Target, a leucine-rich repeat (LRR) protein from rice of the disease resistance R13L4/SHOC-2-like type, possibly a single domain of it: MGSCFSTQRLRKLIIGKTLSRVPEWMSIFDNLTNLQLCISRMEQSDINILKGIDSLIFLRLVFTGHAPHGRIVIDNRGFQALKELYLLCFVPGIWPVFEPGAMQELQKYHLTFKLLKVHCSSGVLDFGLQHLSSLQHMSAIIVPSGATSEDTFAAEDAIRSATIFETLVSLESFEPMRNIVLPP

Starting design, a 67-residue minibinder: MREARRYEIGGISIVRYPNHDDPVSEDDREADLSLATEIYRFLAALPPDITATVETELNTFILRPAQ

Folding the sequences together gives this model.
Amino acid sequence: MGSCFSTQRLRKLIIGKTLSRVPEWMSIFDNLTNLQLCISRMEQSDINILKGIDSLIFLRLVFTGHAPHGRIVIDNRGFQALKELYLLCFVPGIWPVFEPGAMQELQKYHLTFKLLKVHCSSGVLDFGLQHLSSLQHMSAIIVPSGATSEDTFAAEDAIRSATIFETLVSLESFEPMRNIVLPP
Amino acid sequence: MREARRYEIGGISIVRYPNHDDPVSEDDREADLSLATEIYRFLAALPPDITATVETELNTFILRPAQ
């Protein structure tokens, strides 16, 4: 007797509320291609759960709330079919770093992140973008969080320098100000 | 325009949109509906008052708590 449902039928899943962690059962969907989640207590082990979704082509992931206890790293395991990654990192100074061999099929990457002054001090901003060998489009929104406009220009330059020359790069940075209001 | 169908199952309000204009067999509809409701039940063991979108090849479901 099989279950009441077939996990193989699922193609897209969008969860419209913030979860604390990635559900451990996410990897049971063999044919899931599109996933959208918002996570408020993200840790490296949540990335490890998502790596178990071998069929994933599109991932939109929002990091909010609490900072992870360590760095978020994307290594050469998992995400073998992923074409598009959309990351919104609203925890200040937190973003994933790609290791060699990571996401070798990735064509489109968006990163929104909050830039801290401490990450600008020694000129060491590491995203690992040079490892994304198939990347065709890179976009970023840089939100300064204590960083100056010179710091945000340096972050933009780091992103452009790390992407391969065939990659189309679209960057936006907010000016450091008390109220963030975008002009029309 | 593809017509939406509405269901209320075990405290779950569900709107189903066919992804294609072709008729969907009763067996496929029931299998897709069962899948969507079971996913929502797994999610509802988490924080309450969630909405979810579940898509199969044949159907798109929008699920939320029933009124």
């Amino acid at each position: 007797m099989g279950s009441c449902f077939s996990t193989q039928r699922l193609r897209k899943l969008i969860i419209g509320k913030t979860l604390s962690r990635v559900p451990e059962w996410m990897s049971i969907f063999d044919n899931l291609t599109n996933l959208q989640l918002c996570i408020s207590r993200m840790e490296q082990s949540d990335i490890n759960i998502l790596k178990g979704i071998d069929s994933l082509i599109f991932l939109r992931l929002v990091f909010t709330g609490h900072a992870p206890h360590g760095r978020i790293v994307i290594d050469n395991r998992g995400f073998q079919a992923l074409k598009e990654l959309y990351l919104l990192c609203f925890v200040p100074g937190i973003w994933p770093v790609f290791e060699p061999g990571a996401m070798q099929e990735l064509q489109k990457y968006h990163l929104t992140f909050k830039l801290l002054k401490v990450h600008c001090s020694s000129g060491v901003l590491d995203f690992g973008l040079q490892h994304l060998s198939s990347l065709q489009h890179m976009s970023a929104i840089i939100v300064p969080s204590g960083a100056t406009s010179e710091d945000t220009f340096a972050a933009e330059d780091a992103i452009r320098s790390a992407t391969i020359f065939e990659t189309l790069v679209s960057l936006e940075s907010f000016e450091p100000m008390r109220n963030i209001v975008l002009p029309p | 325009m593809r017509e939406a169908r509405r269901y209320e199952i075990g405290g779950i309000s569900i709107v189903r949109y066919p992804n294609h204009d072709d008729p969907v067999s009763e067996d496929d509809r029931e299998a897709d509906l069962s899948l969507a409701t079971e996913i929502y039940r797994f999610l509802a063991a988490l924080p309450p008052d969630i909405t979810a979108t579940v898509e199969t090849e044949l159907n798109t479901f929008i699920l939320r708590p029933a009124q």

The site lies mainly near the target's N-terminus. A short helix presents R9, a strand runs from R11 to I15, and the following loop carries K17. Nearby, L10, I15, W25 and F29 form a hydrophobic patch.

The binder lays its first helix over this patch through L35, I39, F42 and L43, while its D28 and D32 form salt bridges with the target's R9. Binder residues T51, T53 and E55 pair backbone to backbone with the target's strand and the adjoining G16.

All structures and binding changes here are computed, with nothing measured. Each design is made from, and compared with, the reference: the best design so far, initially the starting one.

## Design 1: E38I and I39F

On this prediction, E38I with I39F would make binding much weaker. Both sit in the binder's helix. Position 38 still rests on the target's F5, while the larger F39 keeps F29 and trades L10 for L13 and W25. Elsewhere, binder D49 meets the target's K17, but binder D28 loses its salt bridge, and L35 and L43 each lose some packing. The ring may push the helix out of place, although the two replacements cannot be separated. Neither is kept.

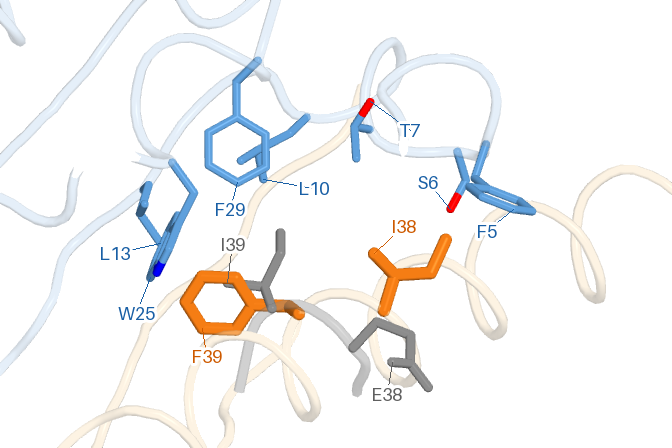
I39F and E38I near target F5, L10, L13, W25 and F29, with old side chains in gray, new ones in orange and target residues in blue. Each close-up shows one of several predicted models, with close polar atoms joined by dashes; the text goes by what most predictions agree on, which may be fewer bonds.

## Design 2: F42R and I50V

The predicted interaction made by the F42R, I50V variant loses a great deal of strength against the reference. Previously, the helix's F42 lay against the target's W25 and the loop's I50 against its K17. The variant has no reliable pose, so there are no new contacts to read. A charge on the hydrophobic face of the helix is a plausible cause, but remains an inference. The reference stands.

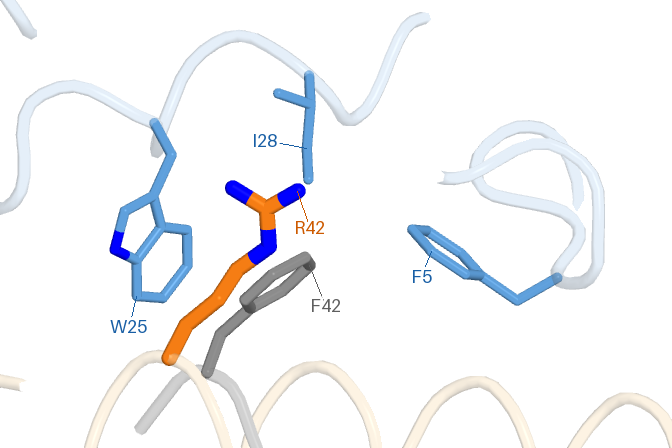
F42R with target F5, W25 and I28.

## Design 3: L46F and T51V

Given L46F and T51V, the binder is expected to bind the target about as before. At the end of the helix, position 46 gives up packing on the target's L19 and makes a backbone hydrogen bond to K17, which binder P47 now also touches. V51 retains the backbone bond to the target's G16, which needs no threonine hydroxyl. Both replacements are set aside.

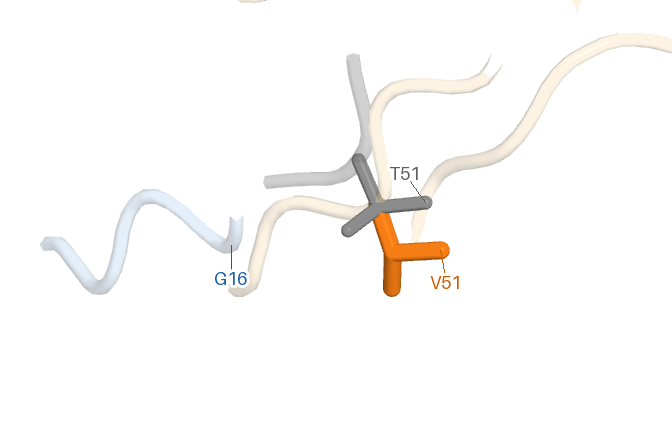
T51V beside target G16.

## Design 4: F42L, D49M and T53I

By this calculation, F42L, D49M and T53I together would strengthen binding. L42 covers the target's W25, as the phenylalanine did. In the loop, D49 only grazed the target's K17, and M49 finds no lasting partner. I53 preserves the backbone pairing and packing with the target's I14 and also reaches P183, near the C-terminus. Isoleucine suits a strand and offers more nonpolar surface than threonine, which may explain the gain, though the credit belongs to the group. This becomes the reference.

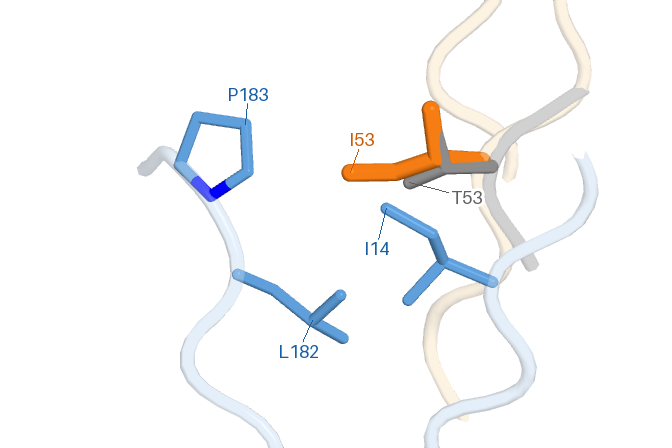
T53I among target I14, L182 and P183.

## Design 5: L43D and I50D

The interaction modelled for the L43D, I50D variant is far weaker than that of the reference. L43 nestled against the target's I15 and W25, whereas D43 leaves both and forms a salt bridge with K17. D50 lies along K17, as the isoleucine did. The new ion pair probably cannot repay the lost hydrophobic packing, and the second aspartate may add to the cost. Both are dropped.

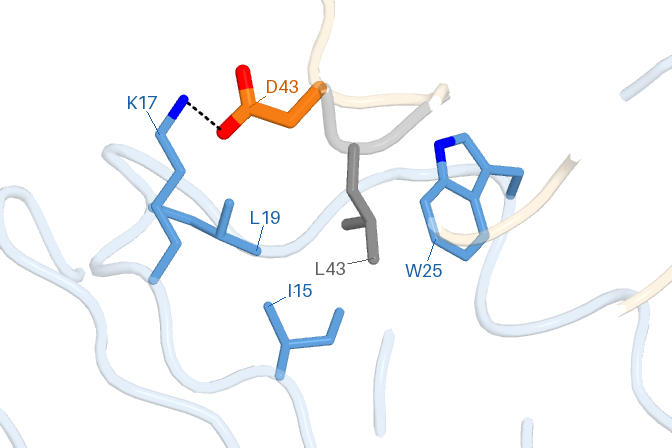
L43D with target I15, K17, L19 and W25.

## Design 6: L46E

Carrying L46E, the binder is predicted to engage the target much as before. In the current reference, L46 makes a backbone hydrogen bond to the target's K17, and E46 does the same. Binder L42 also picks up the target's M1. A contact made through the main chain would explain why such different side chains fare alike. The reference is unchanged.

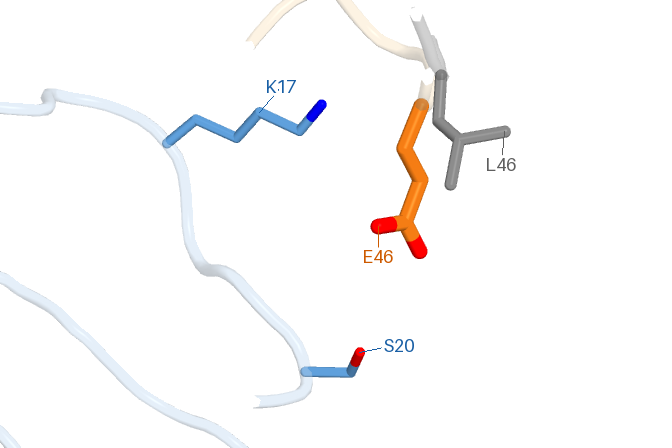
L46E near target K17 and S20.

## Design 7: A4P and L46E

On this prediction, A4P with L46E would make binding stronger. Position 4, in a loop near the binder's N-terminus, has no persistent target contact before or after, and E46 now lacks the bond to the target's K17. The contacts therefore do not explain the gain. Since L46E alone made little difference, the proline is implicated, by itself or in combination, perhaps by stiffening the binder. Both replacements enter the reference.

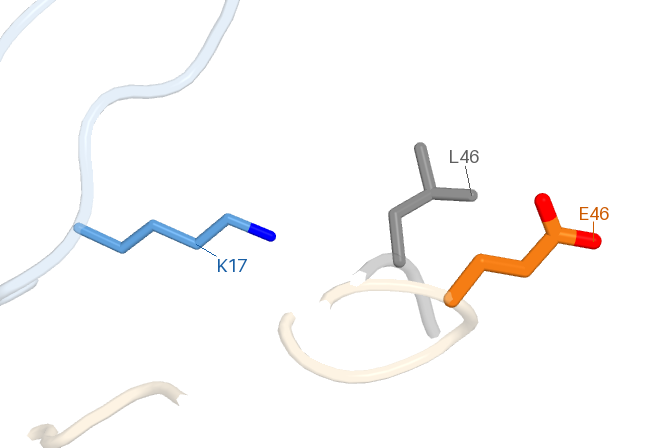
L46E beside target K17.

## Design 8: L35H and M49D

The computed interaction of the L35H, M49D variant loses strength against the reference. L35 sat among the target's S6, R9 and L10. H35 keeps R9, meets F5 and hydrogen-bonds to the backbone of S6, but leaves L10. Binder A31 and I39 also lose packing, on the target's R9 and L13 respectively.

On the other side of the ledger, D49 forms a salt bridge with the target's K17, and binder I62 reaches P183. A polar ring may seat the helix less well than leucine does, outweighing these additions. The pair is not retained.

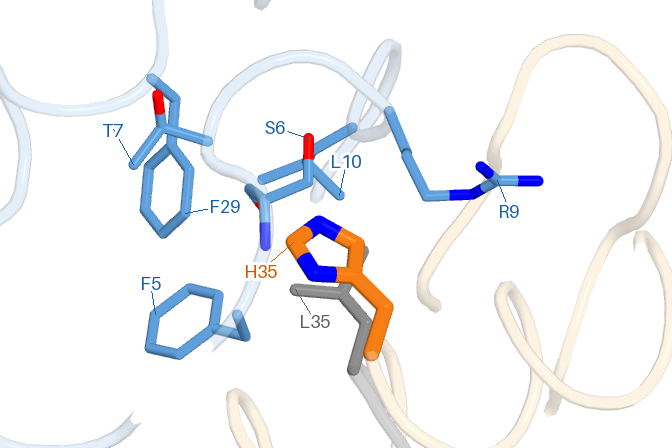
L35H surrounded by target F5, S6, T7, R9, L10 and F29.

## Design 9: E55Q

With E55Q, the binder is expected to bind about as readily as the reference. This strand position loses its salt bridge to the target's K12, but still packs on that lysine and pairs with the backbone of R11 and K12. The charge seems to contribute little, as is common for ion pairs exposed to water. E55 stays.

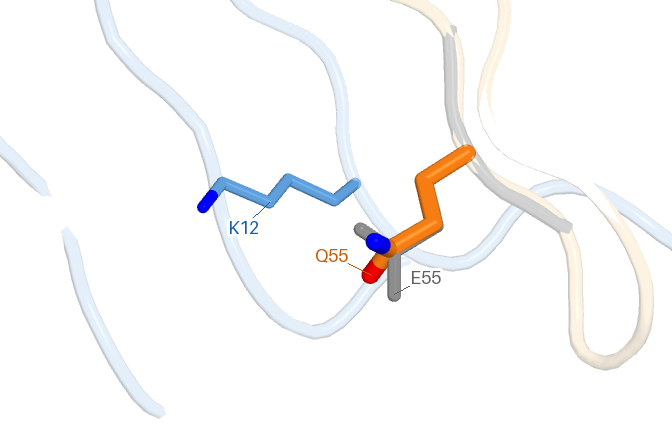
E55Q beside target K12.

## Design 10: S34W and I50W

In the model, S34W with I50W would leave binding essentially unchanged. On the helix, S34 only brushed the target's F5, and W34 only brushes S6. In the loop, W50 leans on the target's K17 just as I50 did. Neither large ring appears to find a pocket to fill, and neither is carried forward.

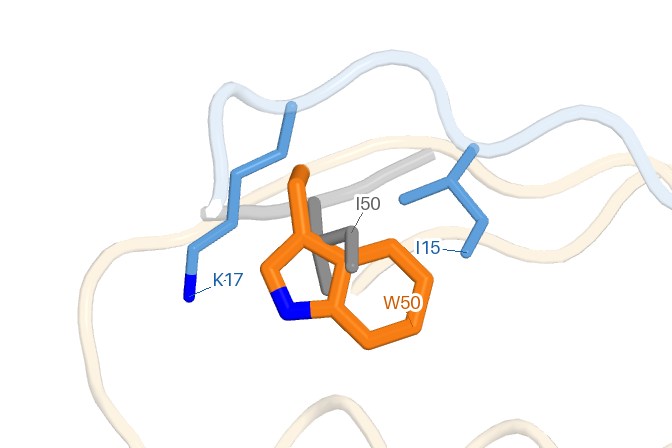
I50W near target I15 and K17.

## Design 11: M49N, I53V and E55L

The predicted interaction made by the M49N, I53V, E55L variant is weaker than the reference's. N49, like the methionine, scarcely meets the target's K17. V53 keeps its backbone bond and packing with the target's I14. L55 keeps the pairing with R11 and K12 but cannot form a salt bridge, while binder V54 gains contact with the target's L10.

Losing that bridge cost little with E55Q, so it is an unlikely explanation by itself. The smaller side chain at 53 or the nonpolar one at 55 may matter, but the contacts do not settle it. The reference holds.

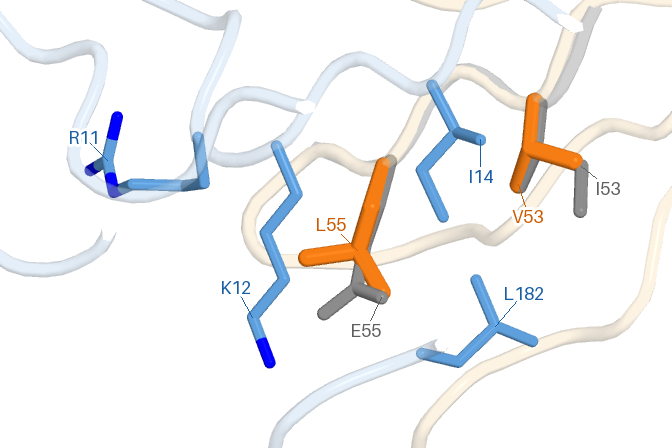
E55L and I53V with target R11, K12, I14 and L182.

## Design 12: M49D

Given M49D alone, the binder is predicted to bind the target more readily. The methionine hardly reached the target's K17, whereas aspartate packs against it and forms a salt bridge. Binder T51 and I53 also gain contacts with the target's L182 and P183 respectively. Charge pairing plausibly helps in this setting, although the same aspartate barely engaged the lysine in the starting design.

This design becomes the reference. It also clarifies design 8, which differs only by L35H: the histidine accounts for that predicted loss.

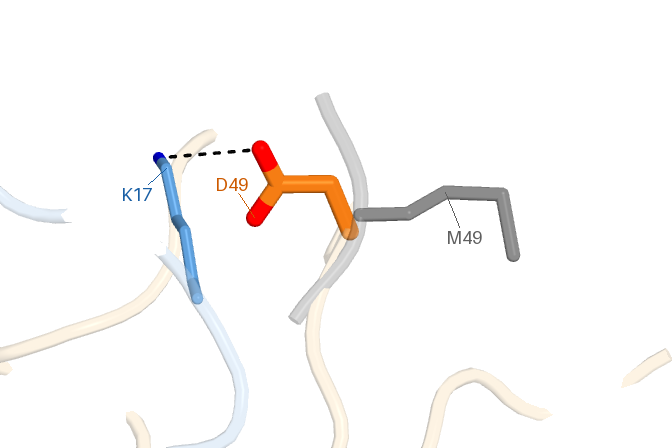
M49D beside target K17.

## Design 13: A31Y, T51R and A52V

On this prediction, A31Y, T51R and A52V together would weaken binding. Y31 rests on the target's R9, as the alanine did. R51 keeps the contacts with G16 and L182 and adds a hydrogen bond to the backbone of P183. V52 only skims the target's L13 and I14, and binder V54 gains L10. No contact is lost, so the contacts leave the result unexplained; all three side chains are larger, and crowding is one possibility. None is kept.

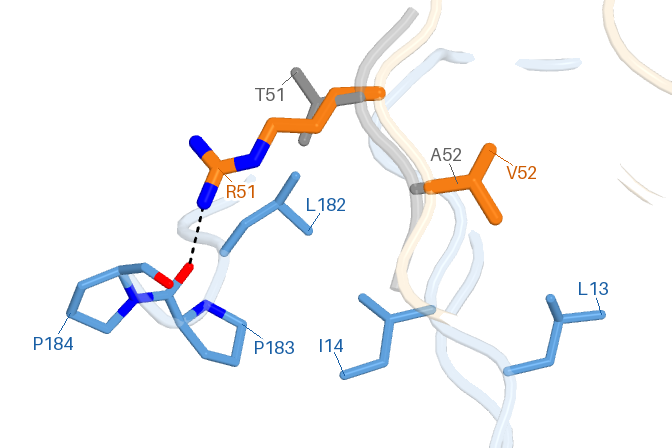
T51R and A52V with target L13, I14, L182, P183 and P184.

## Design 14: P47A and I50V

The modelled interaction of the P47A, I50V variant gains strength over the reference. P47 had no stable partner, but A47 packs on the target's K17, and V50 maintains its own contact there. Binder P48 gains a backbone bond to that lysine, and E46 reaches the target's P23, while I39 and T51 let go of the target's L13 and L182.

Removing the proline and trimming position 50 may let the loop settle around the lysine. Both replacements join the reference. Valine is evidently acceptable here, which points toward F42R as the problem in design 2.

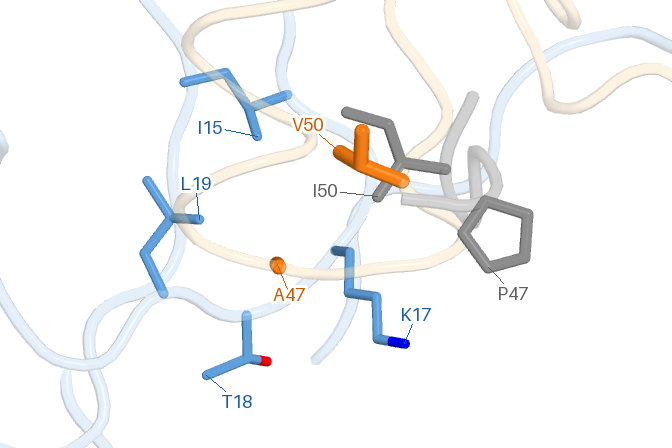
I50V and P47A with target I15, K17, T18 and L19.

## Design 15: A47E and L58M

With A47E and L58M, the binder is expected to bind much as before. E47 packs on the target's K17 and L19 without forming a salt bridge. In the loop after the pairing strand, L58 just grazed the target's R9, and M58 has no regular contact. Binder T51 regains the target's L182, while D28 loses a backbone bond to R9. These small shifts may offset each other, and the reference stays.

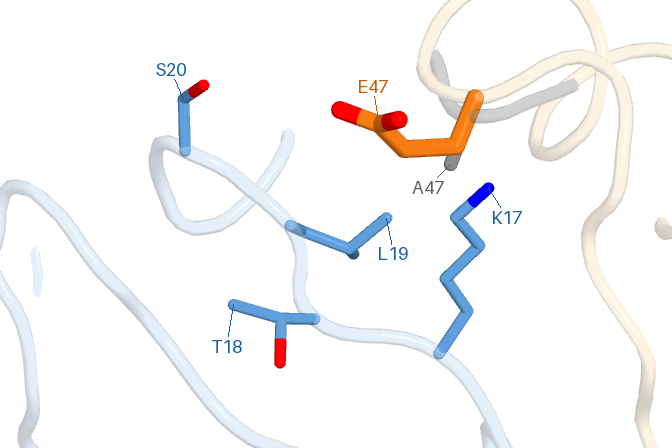
A47E near target K17, T18, L19 and S20.

## What the target asks of a binder

Design 14 is the best overall, with a confidently modelled interface and far stronger predicted binding than the start. It carries A4P, F42L, L46E, P47A, I50V and T53I, with position 49 back at its original aspartate.

Final design: MREPRRYEIGGISIVRYPNHDDPVSEDDREADLSLATEIYRLLAAEAPDVTAIVETELNTFILRPAQ

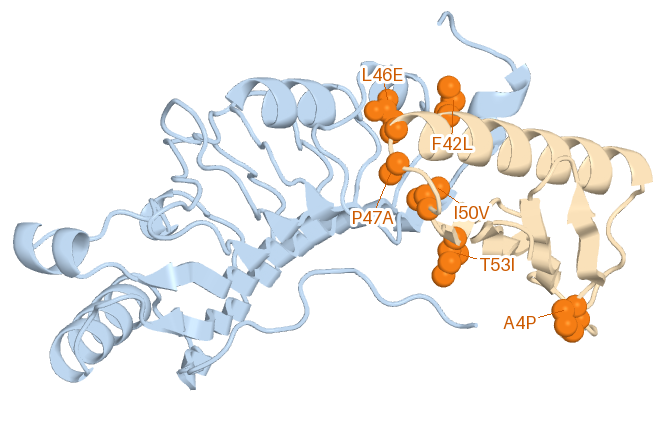
The whole final complex, with the target in pale blue, the binder in pale orange and side chains that differ from the start as orange spheres.

The predictions favor a helix with an aliphatic face: binder L35, I39, L42 and L43 over the target's L10, I15, W25 and F29. Acidic residues at binder positions 28 and 32 hold the target's R9 in both the starting and final models, though neither was replaced to test its worth.

Along the target's strand, they favor intact backbone pairing through binder positions 51, 53 and 55. Isoleucine at 53 reaches the target's I14, L182 and P183, while the charge at 55 looks dispensable. Around the target's K17, the preferred binder loop has compact A47 and V50, plus D49, although its salt bridge does not persist in the final model. Proline at binder position 4 appears useful without touching the target.

The predictions argue against histidine at 35 and, less directly, against charge at 42 or 43 or an aromatic ring at 39. Extra bulk at 34 and 50 brings no expected benefit, and a new polar contact seems a poor trade for the helix's hydrophobic packing.